# Mutating a minibinder against the NatC auxiliary subunit

The target is N-alpha-acetyltransferase 38, the NatC auxiliary subunit, from Schizosaccharomyces.

Target sequence: MENGEILLTSWLNRSVHIEIFDERKFIGKFLCTDREGAAILSNTTEYNKGFSRALGLVVIPGKHIKSFSVRA

Starting binder: GPEEEIEEIQEELEEIFEEVEEEEDPEELREKFRRMRRLFRRLREAGEAAGLDAVIIPGDPRAQAAFLKKWQALPPEEQREIAADLAAIRRNQ

In silico complex, binder last:
Amino acid sequence: MENGEILLTSWLNRSVHIEIFDERKFIGKFLCTDREGAAILSNTTEYNKGFSRALGLVVIPGKHIKSFSVRA
Amino acid sequence: GPEEEIEEIQEELEEIFEEVEEEEDPEELREKFRRMRRLFRRLREAGEAAGLDAVIIPGDPRAQAAFLKKWQALPPEEQREIAADLAAIRRNQ
């Protein structure tokens, strides 16, 4: 099987929590990835320094992802 | 510049969301999903060029919800293949 990109595909359609290096956090449904490890999320909420806002669909480049975890 | 490209891609995505809402043919739906997948990649690239750490895809929430419902109805194997662009990965190396 292919590398980490194939592993990420096993998490598709799961609710995920992504933190990026500027400390923002995103919770949403993992919709797509690409060969660079980007995450496309749907139904996404952004959390930034105690504030939250609903974003809907968001593209997060993989190089900005500090952590990626699957939620229930 | 990259900001203009982002807007163009976002507009193209909005059009596809509307097309998916009206599309009932599974093969045509899969092709539209593959187009969207390619646009997501271009959007990532343009966002990086613009210095953005995340790129929001605006659009009518109703159209986005309809798209998600049809996306979720795809057989899991097809969904995985399109969502991860596995065919393009194999062709690259």
């Amino acid at each position: 099987m292919e590398n980490g990109e194939i592993l990420l595909t096993s998490w598709l359609n799961r609710s995920v929590h992504i933190e990026i290096f500027d400390e923002r956090k995103f919770i949403g449904k993992f919709l797509c990835t690409d060969r660079e490890g980007a995450a496309i999320l749907s139904n996404t909420t952004e959390y930034n320094k105690g504030f939250s806002r609903a974003l809907g669909l968001v593209v997060i480049p993989g190089k900005h992802i500090k952590s990626f975890s699957v939620r229930a | 510049g990259p900001e203009e490209e982002i807007e163009e891609i976002q507009e193209e995505l909005e059009e596809i969301f509307e097309e998916v809402e009206e599309e009932e043919d599974p093969e045509e739906l899969r092709e539209k999903f593959r187009r969207m997948r390619r646009l997501f990649r271009r959007l990532r690239e343009a966002g990086e060029a613009a210095g953005l750490d995340a790129v929001i895809i605006p659009g009518d929430p109703r159209a986005q919800a309809a798209f998600l419902k049809k996306w979720q109805a795809l057989p899991p194997e097809e969904q995985r293949e399109i969502a991860a662009d596995l065919a393009a990965i194999r062709r690259n190396q």

All structures and binding outcomes described here are computed predictions, and none has been measured.

## 1. What do F40Y, V55N and A83V do together?

They are computed to be strongly unfavorable against the reference, meaning the best design so far, here the starting binder. In that design, Phe40 rests on the target's Cys32 and Ile40, Val55 pairs backbones with target Val59, and Ala83 fits against target Leu12 and Cys32 while its backbone bonds to Thr33. The mutant cannot be placed reliably, so no single mutation can be blamed.

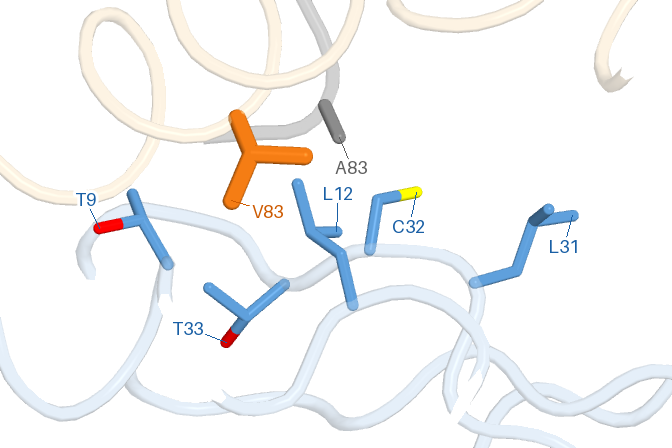
A83V near the target's Leu12, Cys32 and Thr33, with the old side chain gray, the new one orange and target residues blue. Only one of the repeated predictions is pictured each time, with dashes for its possible hydrogen bonds; the description keeps to bonds found in a majority of the models.

## 2. How does W71F fare?

This mutation is computed to be unfavorable. Trp71, in the binder's third helix, lies against the target's Leu31 and Cys32. A smaller ring may cover that nonpolar patch less well, although the mutant's placement is too uncertain to show it.

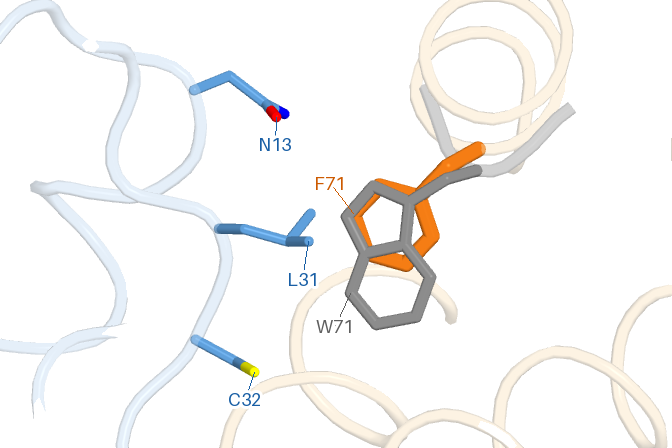
W71F beside the target's Asn13, Leu31 and Cys32.

## 3. What follows from F17E?

The computed effect is neutral, and Phe17 stays. This first-helix ring leans on the target's Leu57, which glutamate only grazes. Binder Phe67 picks up a contact with Leu57, perhaps making up the loss.

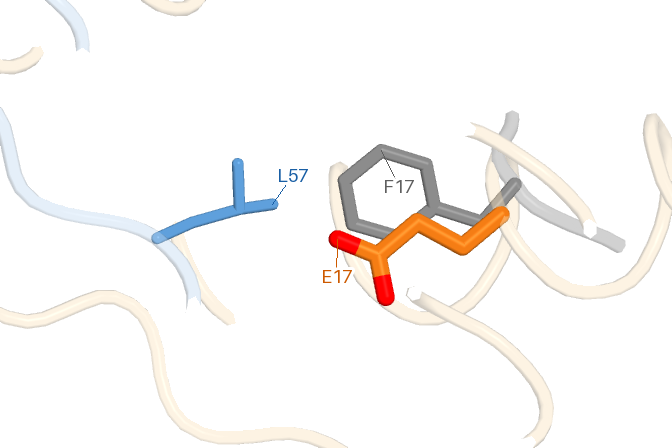
F17E next to the target's Leu57.

## 4. What is the effect of Q72L?

Leucine here is computed to be unfavorable. Gln72, in the binder's third helix, hydrogen-bonds to the target's Asn13, which a hydrocarbon side chain cannot do. Losing that bond is a plausible cause, but there is no dependable model of the mutant complex.

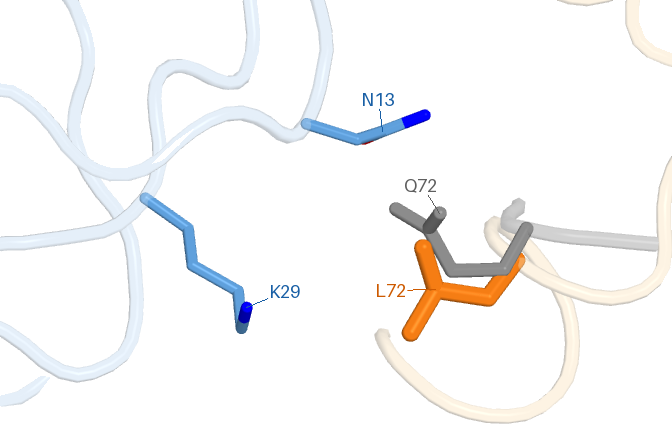
Q72L with the target's Asn13 and Lys29.

## 5. What does A54I change?

A54I is computed to be favorable, and this mutant becomes the reference. Ala54, in the loop before the binder's strand, only brushes the target. Isoleucine reaches the target's Phe26, Val58 and Ile60, so the gain probably comes from covering a hydrophobic patch that a methyl group leaves open. Binder Asp53 meanwhile stops resting on target His64.

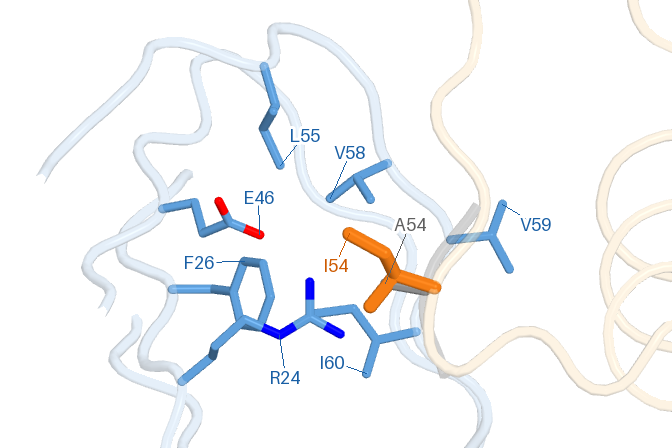
A54I among target residues including Phe26, Val58 and Ile60.

## 6. How do R44L, L86F and I89V combine?

Together they are computed to be neutral, and none is kept. In the binder's second helix, Leu44 retains arginine's contacts with target Ala38, Val59 and Pro61 but loses Glu36 and the salt bridge to Asp34. In the fourth helix, Phe86 newly meets target Glu5, Thr33, Asp34 and Arg35, while position 89 stays unengaged. Binder Glu48 also gains a salt bridge to target Lys63, so losses and gains may cancel.

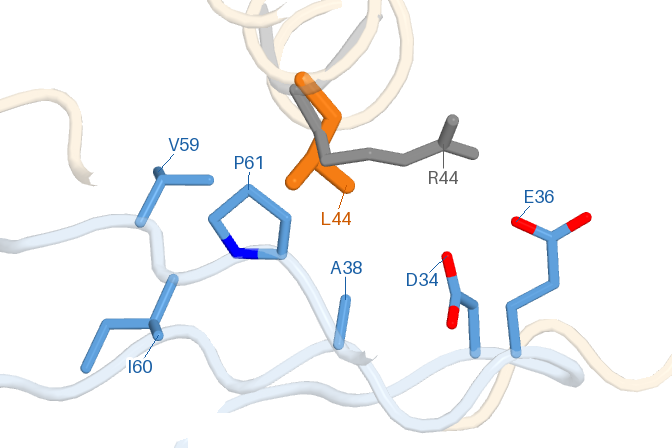
R44L facing the target's Asp34, Glu36, Ala38, Val59 and Pro61.

## 7. What happens with I54V, W71F and I89L?

The trio is computed to be unfavorable. Binder Val54 holds the target's Phe26 and Ile60 but not Val58, and binder Asp53 returns to target His64. Phe71 touches target Leu31 as tryptophan does, and binder position 89 has no lasting partner either way. Two interface side chains shrink at once, so this mutant cannot separate their effects.

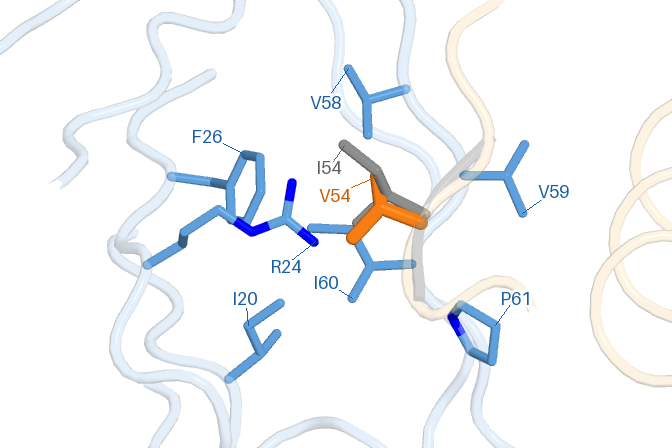
I54V near the target's Phe26, Val58 and Ile60.

## 8. What does W71F do with Ile54 in place?

It is again computed to be unfavorable. Both rings contact the target's Leu31, so the contacts do not explain the difference, though tryptophan's broader surface may matter. W71F could therefore be enough to account for mutant 7.

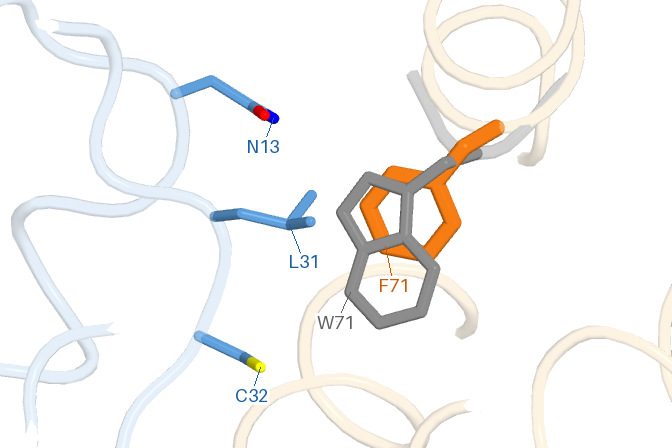
W71F with the target's Asn13, Leu31 and Cys32.

## 9. What comes of F40Y, D53V and N92Y?

This set is computed to be strongly unfavorable. In the reference, binder Phe40 covers the target's Leu31, Cys32 and Ile40. Of the two binder loop residues, Asp53 forms a salt bridge with target Arg24, despite the like-charged Asp22 nearby, and Asn92 makes no stable contact. A buried hydroxyl or the lost salt bridge could be costly, but the mutant yields no trustworthy arrangement to inspect.

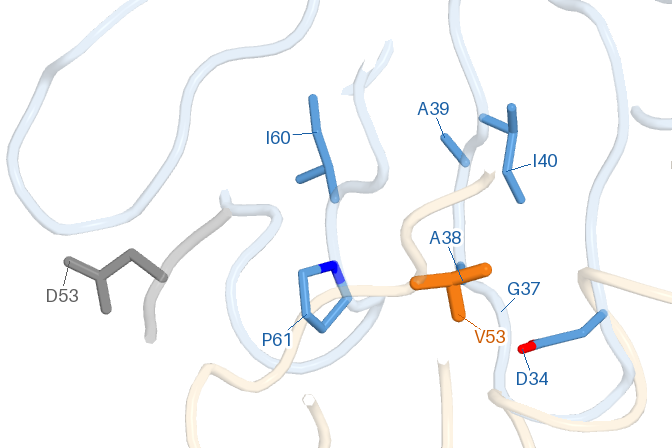
D53V, with the mutant overlaid on the earlier design's pose and target residues including Asp34, Ile40 and Pro61.

## 10. Does D60N make a difference?

It is computed to be neutral and is not adopted. Neither aspartate nor asparagine at this binder loop position engages the target consistently, which probably explains why removing the charge matters little.

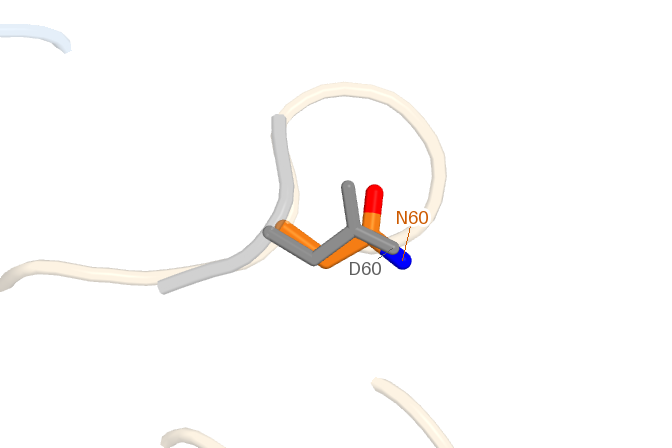
D60N, with no target residue near enough to draw.

## 11. What about the charge reversal R35E?

Predicted binding is essentially unchanged, so Arg35 remains. This position in the binder's second helix has no regular target partner with either charge.

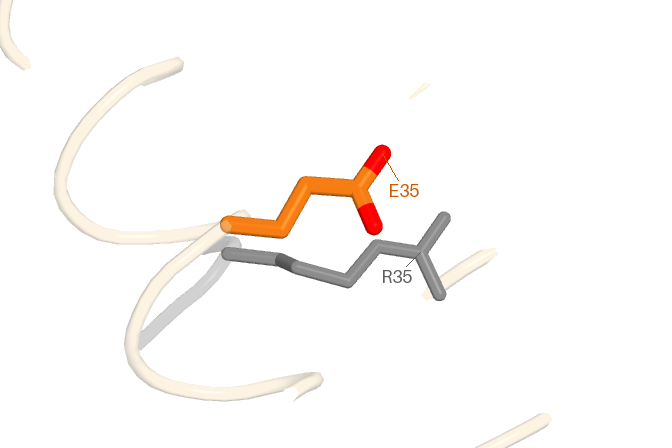
R35E on the binder, with no target residue within drawing range.

## 12. How does F67M compare with the reference?

The two are computed to be about level, and the reference stands. Phe67, in the binder's third helix, sits against the target's Leu31, whereas methionine only skims target Leu57. The ring's contact seems dispensable in this setting.

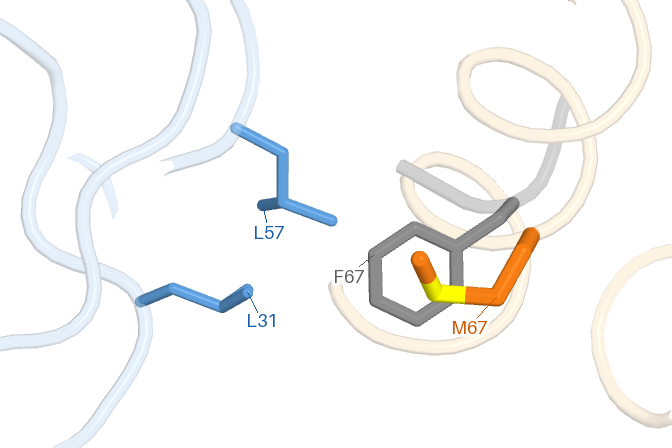
F67M alongside the target's Leu31 and Leu57.

## 13. What results from A87T?

The computed result is neutral, and the mutation is left behind. Neither side chain at this site in the binder's fourth helix keeps hold of the target. Nearby Ala84 gains a contact with target Thr9, without evident benefit.

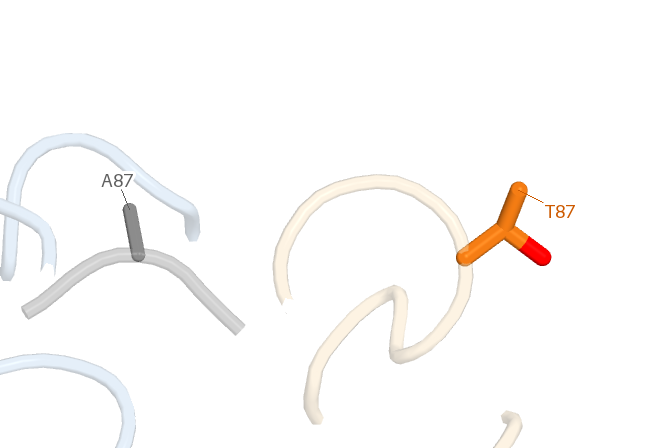
A87T, with the old binder overlaid on the new pose and no target residue close enough to show.

## 14. How do L43Q, Q72E and D85E play out?

The combination is computed to be unfavorable. Binder Glu72 forms a salt bridge with the target's Lys29, where glutamine only brushes Asn13 and Lys29. However, binder position 43 loses its light touch on target Val59, position 85 keeps only a faint contact with target Arg35, and Ala83 loses its backbone hydrogen bond to target Thr33. These losses may outweigh the new charge pair, though no mutation is isolated.

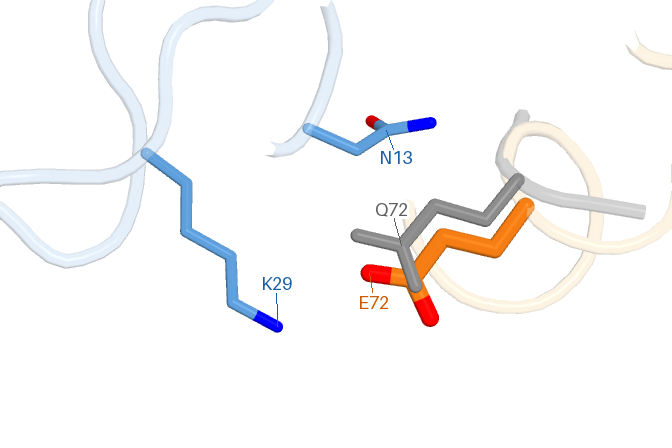
Q72E beside the target's Asn13 and Lys29.

## 15. What does A84V do?

Valine is computed to be neutral and is not carried forward. From the binder's fourth helix it settles on the target's Thr33, which alanine hardly reaches, and binder Ala88 meets target Arg35. Added contacts need not improve predicted binding.

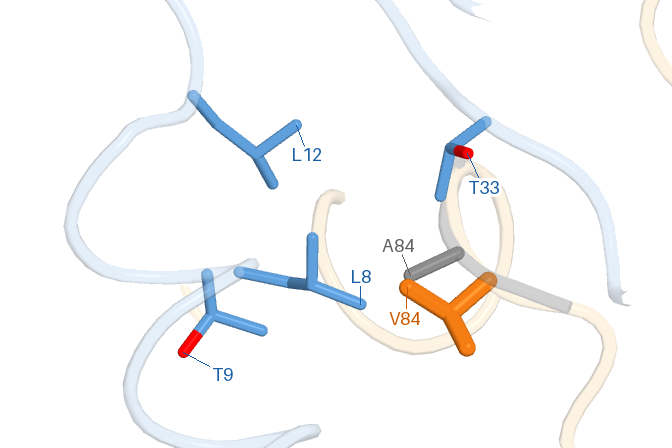
A84V near the target's Leu8, Thr9, Leu12 and Thr33.

## 16. What is the joint effect of F40Y, R80E and A88P?

It is computed to be strongly unfavorable. Binder Tyr40 keeps the target's Cys32 and Ile40 but loses Leu31. Binder position 80 grazes target Thr9 and Leu12 with either charge, and Pro88 has no steady partner, though proline could disrupt the fourth helix. F40Y is shared with mutants 1 and 9, which also fall steeply, making it a suspect without proving it the cause.

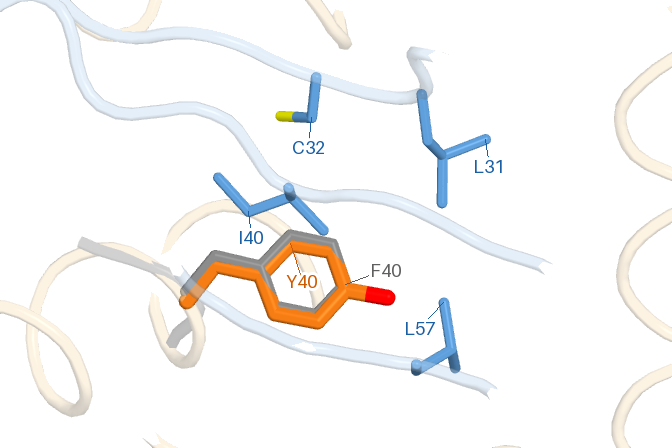
F40Y with the target's Leu31, Cys32, Ile40 and Leu57.

## 17. What happens with F67M, K70G and I82V?

These mutations are computed to be strongly favorable, and all three enter the reference. Binder Met67 contacts the target's Leu31 and Cys32, where phenylalanine meets only Leu31. Position 70 in the same helix still has no stable contact, and Val82 in the fourth just reaches target Leu8.

The binder also shifts on the target. Its Phe40 gains target Leu57, Val55 nestles against target Val59, and Asp53 makes a backbone hydrogen bond to target His64. Binder Phe17, Arg44 and Glu48 let go of target Leu57, Ala38 and Pro61, respectively. Flexible methionine and glycine may allow the helices to reseat, but F67M alone is neutral, and the credit belongs to the set.

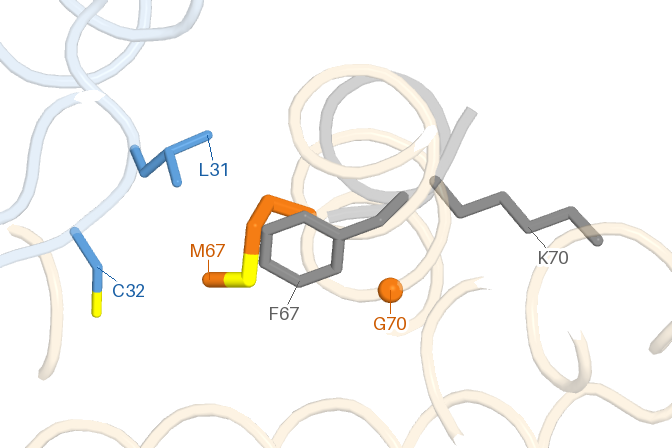
F67M and K70G with the target's Leu31 and Cys32, the old binder overlaid on the new pose.

## 18. How does N92H fare?

Histidine is computed to be neutral, so Asn92 stays. Near the binder's C-terminus, asparagine lightly touches the target's Lys66, while histidine lies against Gly62 and Ile65 and hydrogen-bonds to the Gly62 backbone. Binder Asp53 loses its bond to target His64, possibly offsetting this.

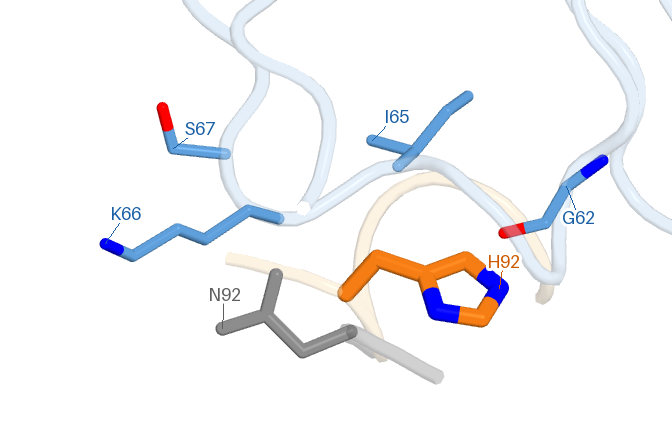
N92H among the target's Gly62, Ile65, Lys66 and Ser67.

## 19. What does I54V do on its own?

The mutant is computed to be about equal to the reference, which keeps Ile54. Valine gives up the target's Val58 but retains Phe26 and Ile60, and binder Ile56 takes up Val58, perhaps compensating. Links from binder Asp53, Val55 and Gln64 to target His64, Val59 and Lys29, respectively, also drop away at little apparent cost.

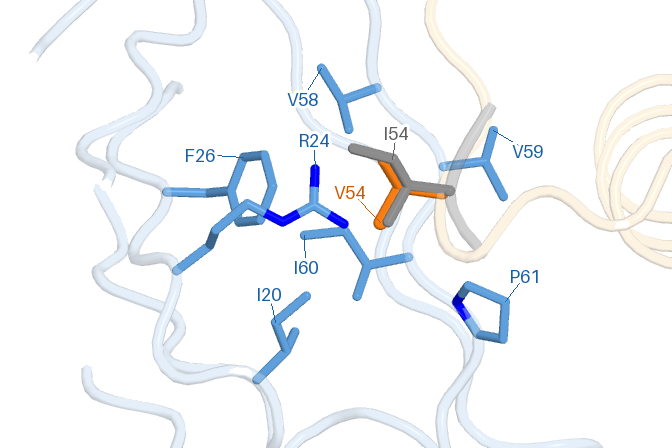
I54V beside the target's Phe26, Val58 and Ile60.

## Which design comes out best?

Mutant 17, carrying A54I, F67M, K70G and I82V, is computed to be far more favorable than the start, and its interface is predicted with confidence.

Final binder: GPEEEIEEIQEELEEIFEEVEEEEDPEELREKFRRMRRLFRRLREAGEAAGLDIVIIPGDPRAQAAMLKGWQALPPEEQREVAADLAAIRRNQ

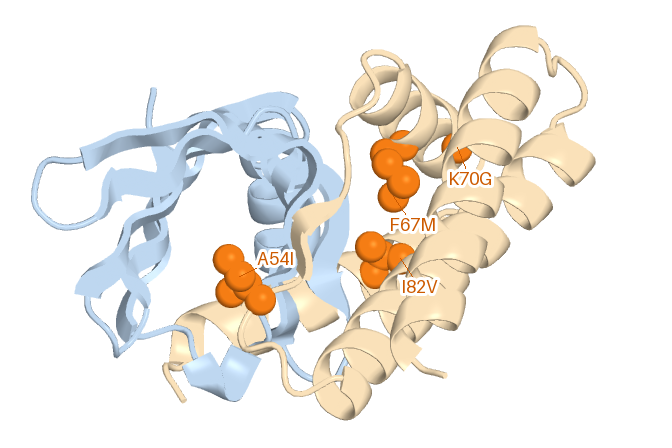
The whole final complex, with the target pale blue, the binder pale orange and side chains that differ from the start as orange spheres.

## What does this target want from a binder?

The predictions favor a short paired strand with hydrophobic side chains around it. Binder Val55 and Ile57 make backbone hydrogen bonds to the target's Val59 and Leu57. Position 54 does best with a branched nonpolar residue that reaches target Phe26 and Ile60: isoleucine beats alanine, and valine does about as well in the final design.

The target's patch of Leu31, Cys32 and Ile40 is covered by binder Phe40 and Met67, the latter favored together with Gly70 and Val82. In that arrangement, binder Trp71 lies on target Leu8 and Leu12, Leu86 on target Trp11 and Phe30, and Ile89 on target Phe30 and Phe68. Binder Arg44 and Asp53 add salt bridges to target Asp34 and Arg24, although neither is tested alone.

The predictions argue against shrinking Trp71 to phenylalanine and, in the starting design, against replacing Gln72 with leucine. Tyrosine at position 40 deserves caution, though it appears only in combinations. Single mutations at the fringe of the interface or away from it bring little predicted gain, even when they add contacts.